The target is a T9SS type A sorting domain-containing protein from Hymenobacter sp.

Target sequence: MNYYRLRLLDLDHTSTYGPVATLAVACGAASAVRLLPNPATSTVQILGLRAGQTLTVYGSDGRLVYAGPATEAAHQLEISGWATGLYLLHIRQADGTLAGTHKLVKQ

Starting minibinder sequence: SESIEIIFNDDGTVIIRDGKTGKILGRIKAKNEKEFHKAMIKMIMEKGENELIIAFAEVFLQNPDFFFKAFEKGNKKIIFEKLSEEELEKQ

Modelled complex:
């Protein structure tokens, strides 16, 4: 488990100024989640999702193209209408904790 | 150390750079919060090759208001940095 910190500073002051925020992020966790196929053309199966997780997918232009609760056994995405390119797949636990991030290539 | 700096200038431009080397990772010219969010995601997707950038992406997506407030105010710097176990103990 990796931990990260955010700090907020003013540019024009001679001293550090503003609130300091510390965030704990579970990053790089060995995820059992698999995307099949990847690259994909029409459908992608997402295996290894758990109850209570949510799934969001962003395109390379920053648009949200999918959001919804995870389907445990296998979560199928229909992507035939998605533009060719790279997508960022983001998985979140029910308690708000990040569970993982994956790259999806649409052909 | 492993860090990313986000510099919010008074003129509405935003510079994202490697905290150790100063290498520019991206520049954002956005008029509003929506454009800023979109531009940040685009930069992350283009640069998301290493664990630090991926972690930054996750933090940004979880905490957009923290970044939006800095964007609105201008004249701010955000530092995103990985902590060692020793640094965690000192907090």
């Amino acid at each position: 488990m990796n931990y990260y910190r955010l700090r907020l500073l003013d540019l024009d002051h001679t001293s550090t100024y503003g609130p300091v925020a510390t965030l704990a992020v579970a990053c790089g966790a060995a995820s059992a989640v698999r995307l099949l196929p990847n690259p994909a053309t029409s459908t992608v199966q997402i295996l290894g999702l758990r109850a209570g997780q949510t799934l969001t997918v962003y395109g390379s232009d920053g648009r949200l193209v999918y959001a919804g609760p995870a389907t445990e056994a296998a979560h199928q995405l229909e992507i035939s209408g998605w533009a060719t390119g790279l997508y960022l797949l983001h998985i979140r636990q029910a308690d708000g904790t990040l569970a993982g991030t994956h790259k999806l290539v649409k052909q | 150390s492993e860090s990313i700096e986000i510099i919010f200038n008074d003129d509405g431009t935003v510079i994202i750079r490697d905290g150790k080397t100063g290498k520019i990772l991206g520049r954002i010219k956005a008029k509003n919060e929506k454009e800023f969010h979109k531009a940040m995601i685009k930069m992350i997707m283009e640069k998301g090759e290493n664990e630090l950038i991926i972690a930054f992406a996750e933090v940004f997506l979880q905490n957009p208001d923290f970044f939006f407030k800095a964007f609105e105010k201008g004249n701010k710097k955000i530092i995103f940095e990985k902590l060692s176990e020793e640094e965690l103990e000192k907090q």

Every structure and every effect on binding described here was computed, not measured.

The first trial gave the binder arginine in place of Lys42 (helix 1) and of Phe80 (strand 4). The predicted effect was negative. Lys42 had only grazed target Ser60, while Phe80 had packed against target Tyr4 and Leu6, a greasy patch probably ill suited to a charge. The variant could not be placed reliably, so that explanation is tentative.

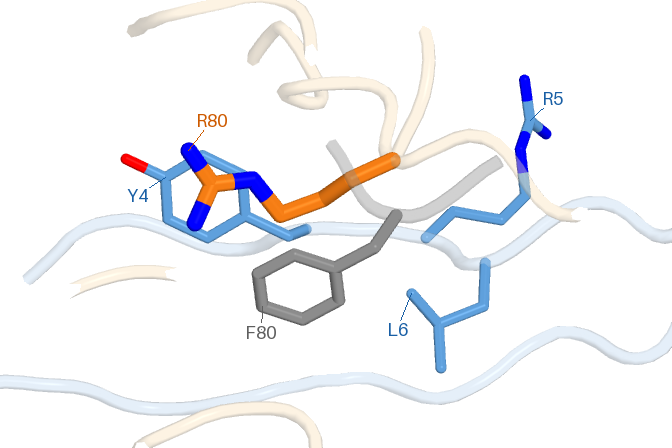
Arginine in place of Phe80 near target Tyr4, Arg5 and Leu6, with the old side chain gray, the new one orange and target residues blue. Here and below, any dashes link polar atoms that lie close in one sampled model; a bond that most other predictions lack is treated as absent in the text.

With serine in place of Lys76 and leucine in place of Phe80, both on strand 4, predicted affinity decreased. Lys76 had lain against target Leu8 and formed a salt bridge with Asp10. Serine lacks that charge and leucine lacks an aromatic ring, but the variant's position was too uncertain to show which mattered.

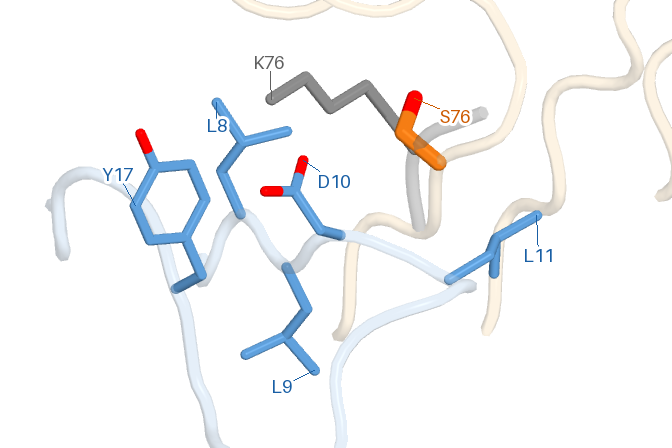
Serine in place of Lys76, overlaid on the earlier pose near target Leu8 and Asp10.

Glycine in place of Asn75 (strand 4), with lysine in place of Glu89 (helix 4), left predicted affinity about the same, and neither was kept. Glycine lost the hydrogen bond to target Asp12 but preserved the backbone pairing with Leu11, suggesting that the asparagine side chain was dispensable. Position 89 had no lasting contact either way.

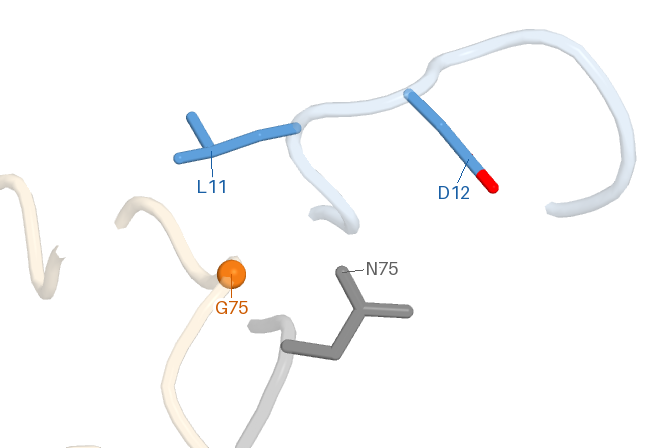
Glycine in place of Asn75 beside target Leu11 and Asp12.

Glutamine in place of Glu81, on strand 4, had a neutral predicted effect and was not adopted. The salt bridges to target Arg5 and Arg7 disappeared, while the backbone pairing with Arg5 survived. The charge apparently added little.

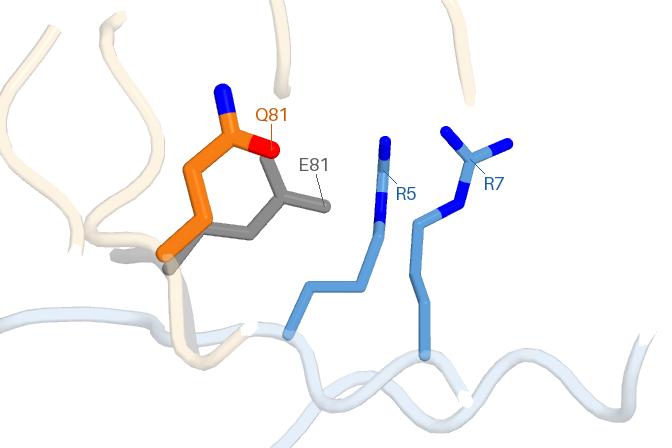
Glutamine in place of Glu81 beside target Arg5 and Arg7.

Leucine in place of Met45, in helix 1, was predicted to improve binding greatly and gave the new working design. Leucine kept the packing on target Leu86, Tyr87 and Leu88, trading Gly59 and Ser60 for Lys103. Binder Ile41 and Ile44 also gained contacts with target Tyr58 and Leu88, respectively. The shorter, branched side chain may have seated the helix better on this hydrophobic surface.

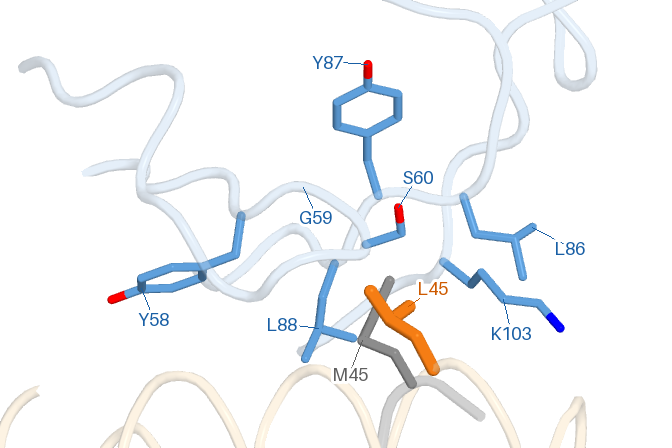
Leucine in place of Met45 among target Tyr58, Leu86, Tyr87, Leu88 and Lys103.

Next came histidine in place of Gln62 (helix 2) and tyrosine in place of Asn63 (the following loop). Predicted affinity increased, and both joined the working design. Histidine still packed on target Gly96 and Leu98, exchanging hydrogen bonds to His90 and the Gln93 backbone for one to the Gly96 backbone. Asn63 had hardly reached the target, whereas tyrosine covered target Leu23. Either mutation could have supplied the gain.

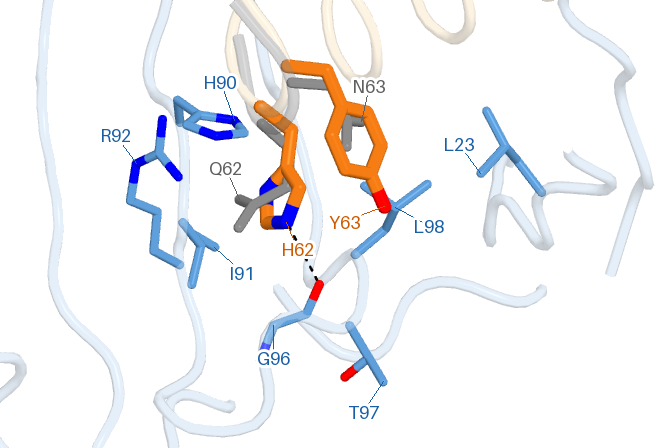
Histidine in place of Gln62 and tyrosine in place of Asn63, near target Leu23, His90, Gly96 and Leu98.

A variant with arginine in place of Lys34, in helix 1, was expected to be a much weaker binder. Neither side chain touched the target consistently. Elsewhere, contacts with target Lys103 and Asn2 were lost and binder Asp10 approached the like-charged target Asp12, but nothing at the mutated site explains this.

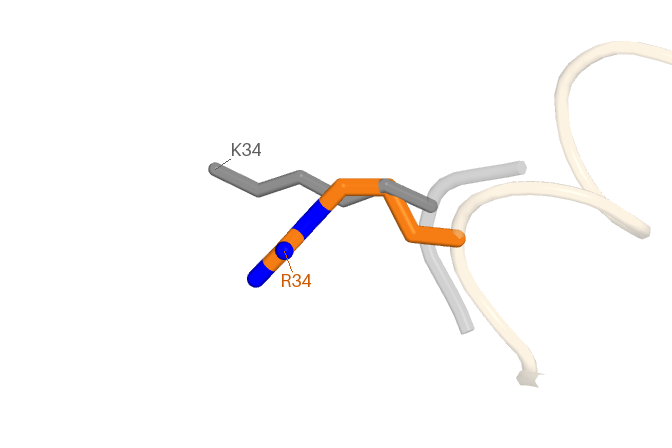
Arginine in place of Lys34, with the old binder overlaid on the new pose and no target residue close enough to draw.

Glutamate in place of Ile54 and glutamine in place of His62, both in helix 2, were predicted to impair binding severely. Glutamine hydrogen-bonded to target His90, Arg92 and the Gly96 backbone, but binder Tyr63 left target Leu23. Glutamate, like isoleucine, only brushed target Thr101. Its charge may have been unwelcome, though the two mutations cannot be separated.

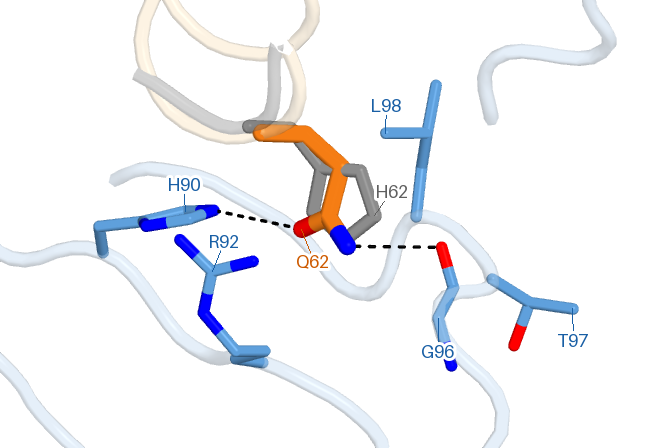
Glutamine in place of His62 near target His90, Arg92, Gly96 and Leu98.

Predicted affinity decreased with aspartate in place of Glu51 and glycine in place of Glu58, both in helix 2. Aspartate stayed against target Cys27 but lost the hydrogen bond to Asn2. Glu58 had hydrogen-bonded to target His90, Thr101 and the backbone from Ala99 to Thr101. Glycine lost this network and also tends to destabilize helices, making it the likelier cause.

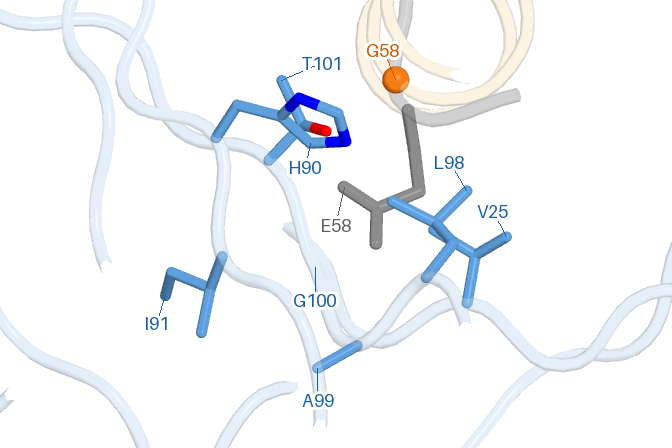
Glycine in place of Glu58 near target His90, Ala99, Gly100 and Thr101.

For isoleucine in place of Val59 (helix 2) and of Phe80 (strand 4), the predicted effect was strongly negative. Ile59 added target Tyr4 to valine's partners, Leu6 and Leu23, and Ile80 still touched Tyr4 and Leu6. The partners alone do not explain the drop; perhaps the new shapes fitted this shared patch poorly.

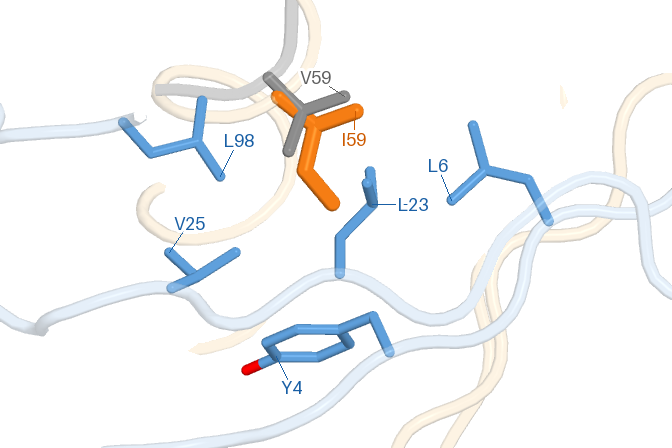
Isoleucine in place of Val59 near target Tyr4, Leu6 and Leu23.

Threonine in place of Ala57 and lysine in place of Glu58, in helix 2, were expected to make a far weaker binder. Threonine packed on target Leu88 and Thr101, which alanine had only skimmed. Lysine touched Thr101 but made none of glutamate's hydrogen bonds. Replacing an acceptor with a positively charged donor plausibly outweighed the added packing.

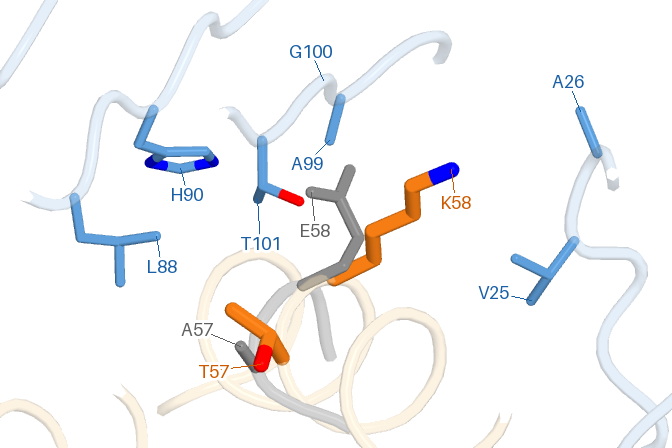
Threonine in place of Ala57 and lysine in place of Glu58, near target Leu88, His90 and Thr101.

Glutamine in place of Glu81 was then tried on the current working design. Predicted affinity was essentially unchanged, and glutamate stayed. Once more the salt bridges to target Arg5 and Arg7 vanished while the backbone pairing held.

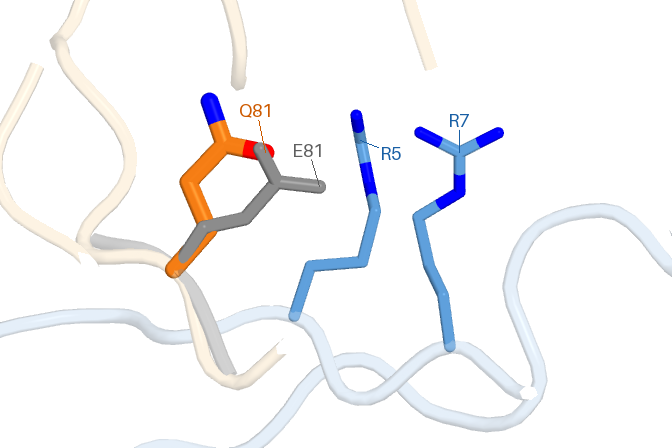
Glutamine in place of Glu81 next to target Arg5 and Arg7.

With tyrosine in place of Leu61 (helix 2) and arginine in place of Lys76 (strand 4), predicted affinity decreased sharply. Arginine kept target Leu8 and gained a salt bridge to Asp10. Leu61 had nestled among target Tyr58, Leu88 and His90, but tyrosine retained only Tyr58, and binder Glu58 lost hydrogen bonds to the target backbone. The ring may have been too bulky there.

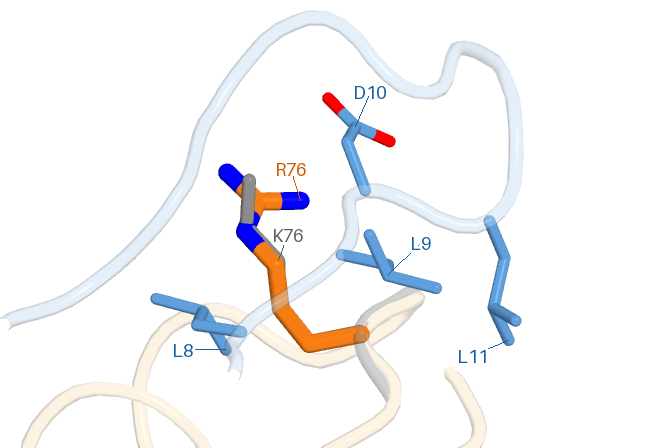
Arginine in place of Lys76 near target Leu8 and Asp10, with the old binder overlaid on the new pose.

Tyrosine in place of Asn75, on strand 4, had a large negative predicted effect. It packed on target Leu8, Leu9 and Pro19, but the hydrogen bond to Asp12 and the backbone pairing with Leu11 were lost. Binder Lys76 now paired with target Leu9, formerly the partner of binder Lys77. Since glycine had been tolerated, the ring probably pushed the strand out of register.

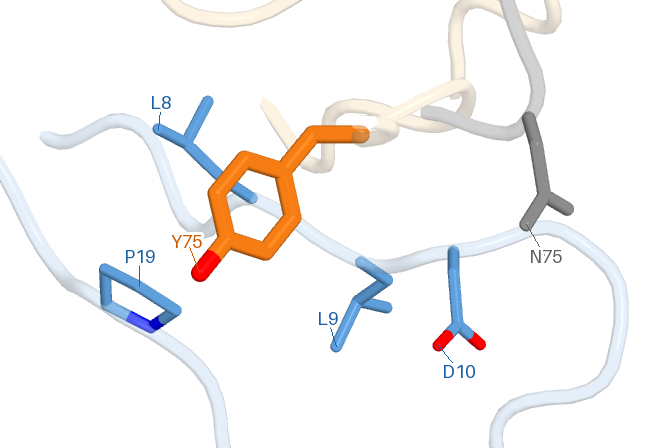
Tyrosine in place of Asn75 near target Leu8, Leu9 and Pro19, with the old binder overlaid on the new pose.

Alanine in place of Gly48 (the loop after helix 1) and methionine in place of Ile54 (helix 2) were predicted to improve binding, and both entered the working design. Position 48 remained at the fringe of target Lys103. Methionine, longer and more flexible than isoleucine, reached target Leu88, Thr101 and His102. That packing is the likelier source of the gain, though neither mutation was tested alone.

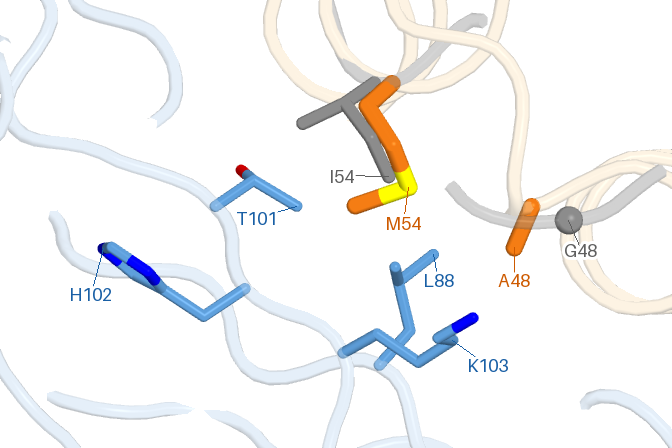
Methionine in place of Ile54 and alanine in place of Gly48, near target Leu88, Thr101, His102 and Lys103.

Arginine in place of Met54 and aspartate in place of Glu58, in helix 2, greatly decreased predicted affinity. Arginine gave up methionine's packing. Aspartate hydrogen-bonded to target His90 and the Gly100 backbone but lost the bonds to Ala99 and Thr101, suggesting that the right charge also needs enough reach.

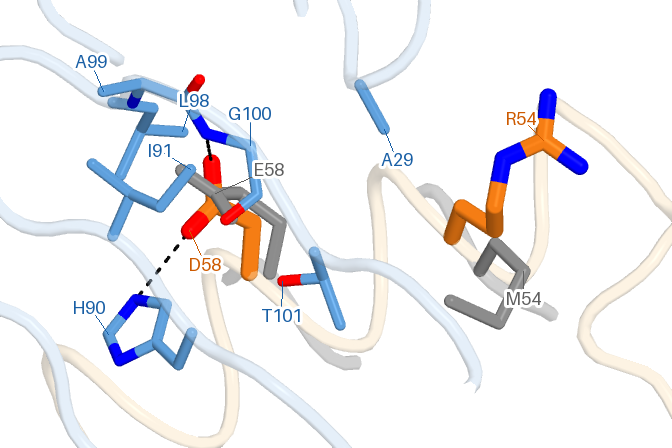
Arginine in place of Met54 and aspartate in place of Glu58, near target His90, Ala99, Gly100 and Thr101.

Aspartate in place of Glu51 and glycine in place of Glu58 were revisited in the updated working design. The pair was predicted to impair binding. Aspartate lost target Asn2 and Cys27, and glycine again forfeited the hydrogen bonds from target Ala99 to Thr101, which the packing of binder Met54 apparently could not replace.

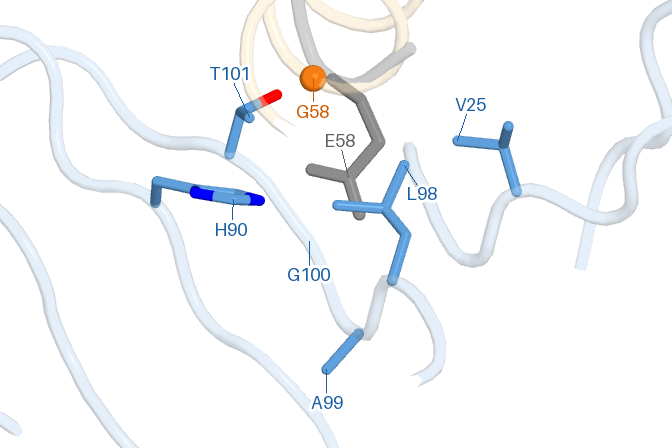
Glycine in place of Glu58 beside target Leu98, Ala99, Gly100 and Thr101.

The best design overall carried Leu45, Ala48, Met54, His62 and Tyr63. It had a confidently modelled interface and was expected to be a much stronger binder than the starting design.

Final sequence: SESIEIIFNDDGTVIIRDGKTGKILGRIKAKNEKEFHKAMIKMILEKAENELIMAFAEVFLHYPDFFFKAFEKGNKKIIFEKLSEEELEKQ

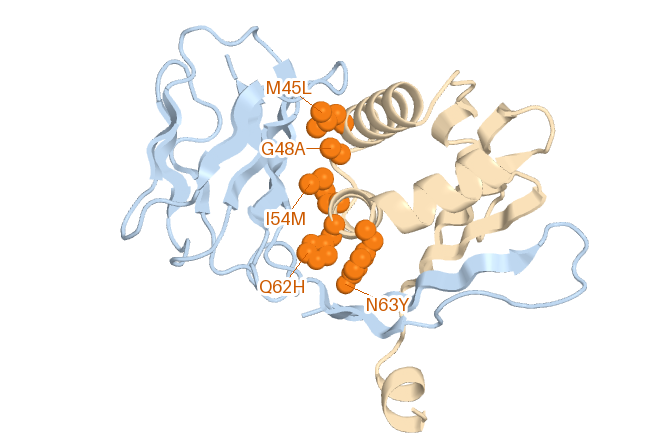
The final complex, with the target pale blue, the binder pale orange and side chains that differ from the start as orange spheres.

Against this target, the predictions favor a binder strand, from position 75 to 83, whose backbone pairs with the target from Tyr3 to Leu11. Its register appears to matter more than the Glu81 salt bridges. They also favor well-fitted hydrophobic side chains on the binder: Leu45, Met54 and Leu61 around target Leu88, Val59 and Phe80 on target Leu6, and Tyr63 on target Leu23. Among polar binder residues, Glu58 suits the target backbone from Ala99 to Thr101, and His62 suits target Gly96 and Leu98.

The predictions disfavor tyrosine at binder position 75 and, unexplained, arginine at 34. Judging only from paired mutations, they also argue against a charge at 54, a shorter or positive side chain at 58, a large ring at 61, and replacing Phe80.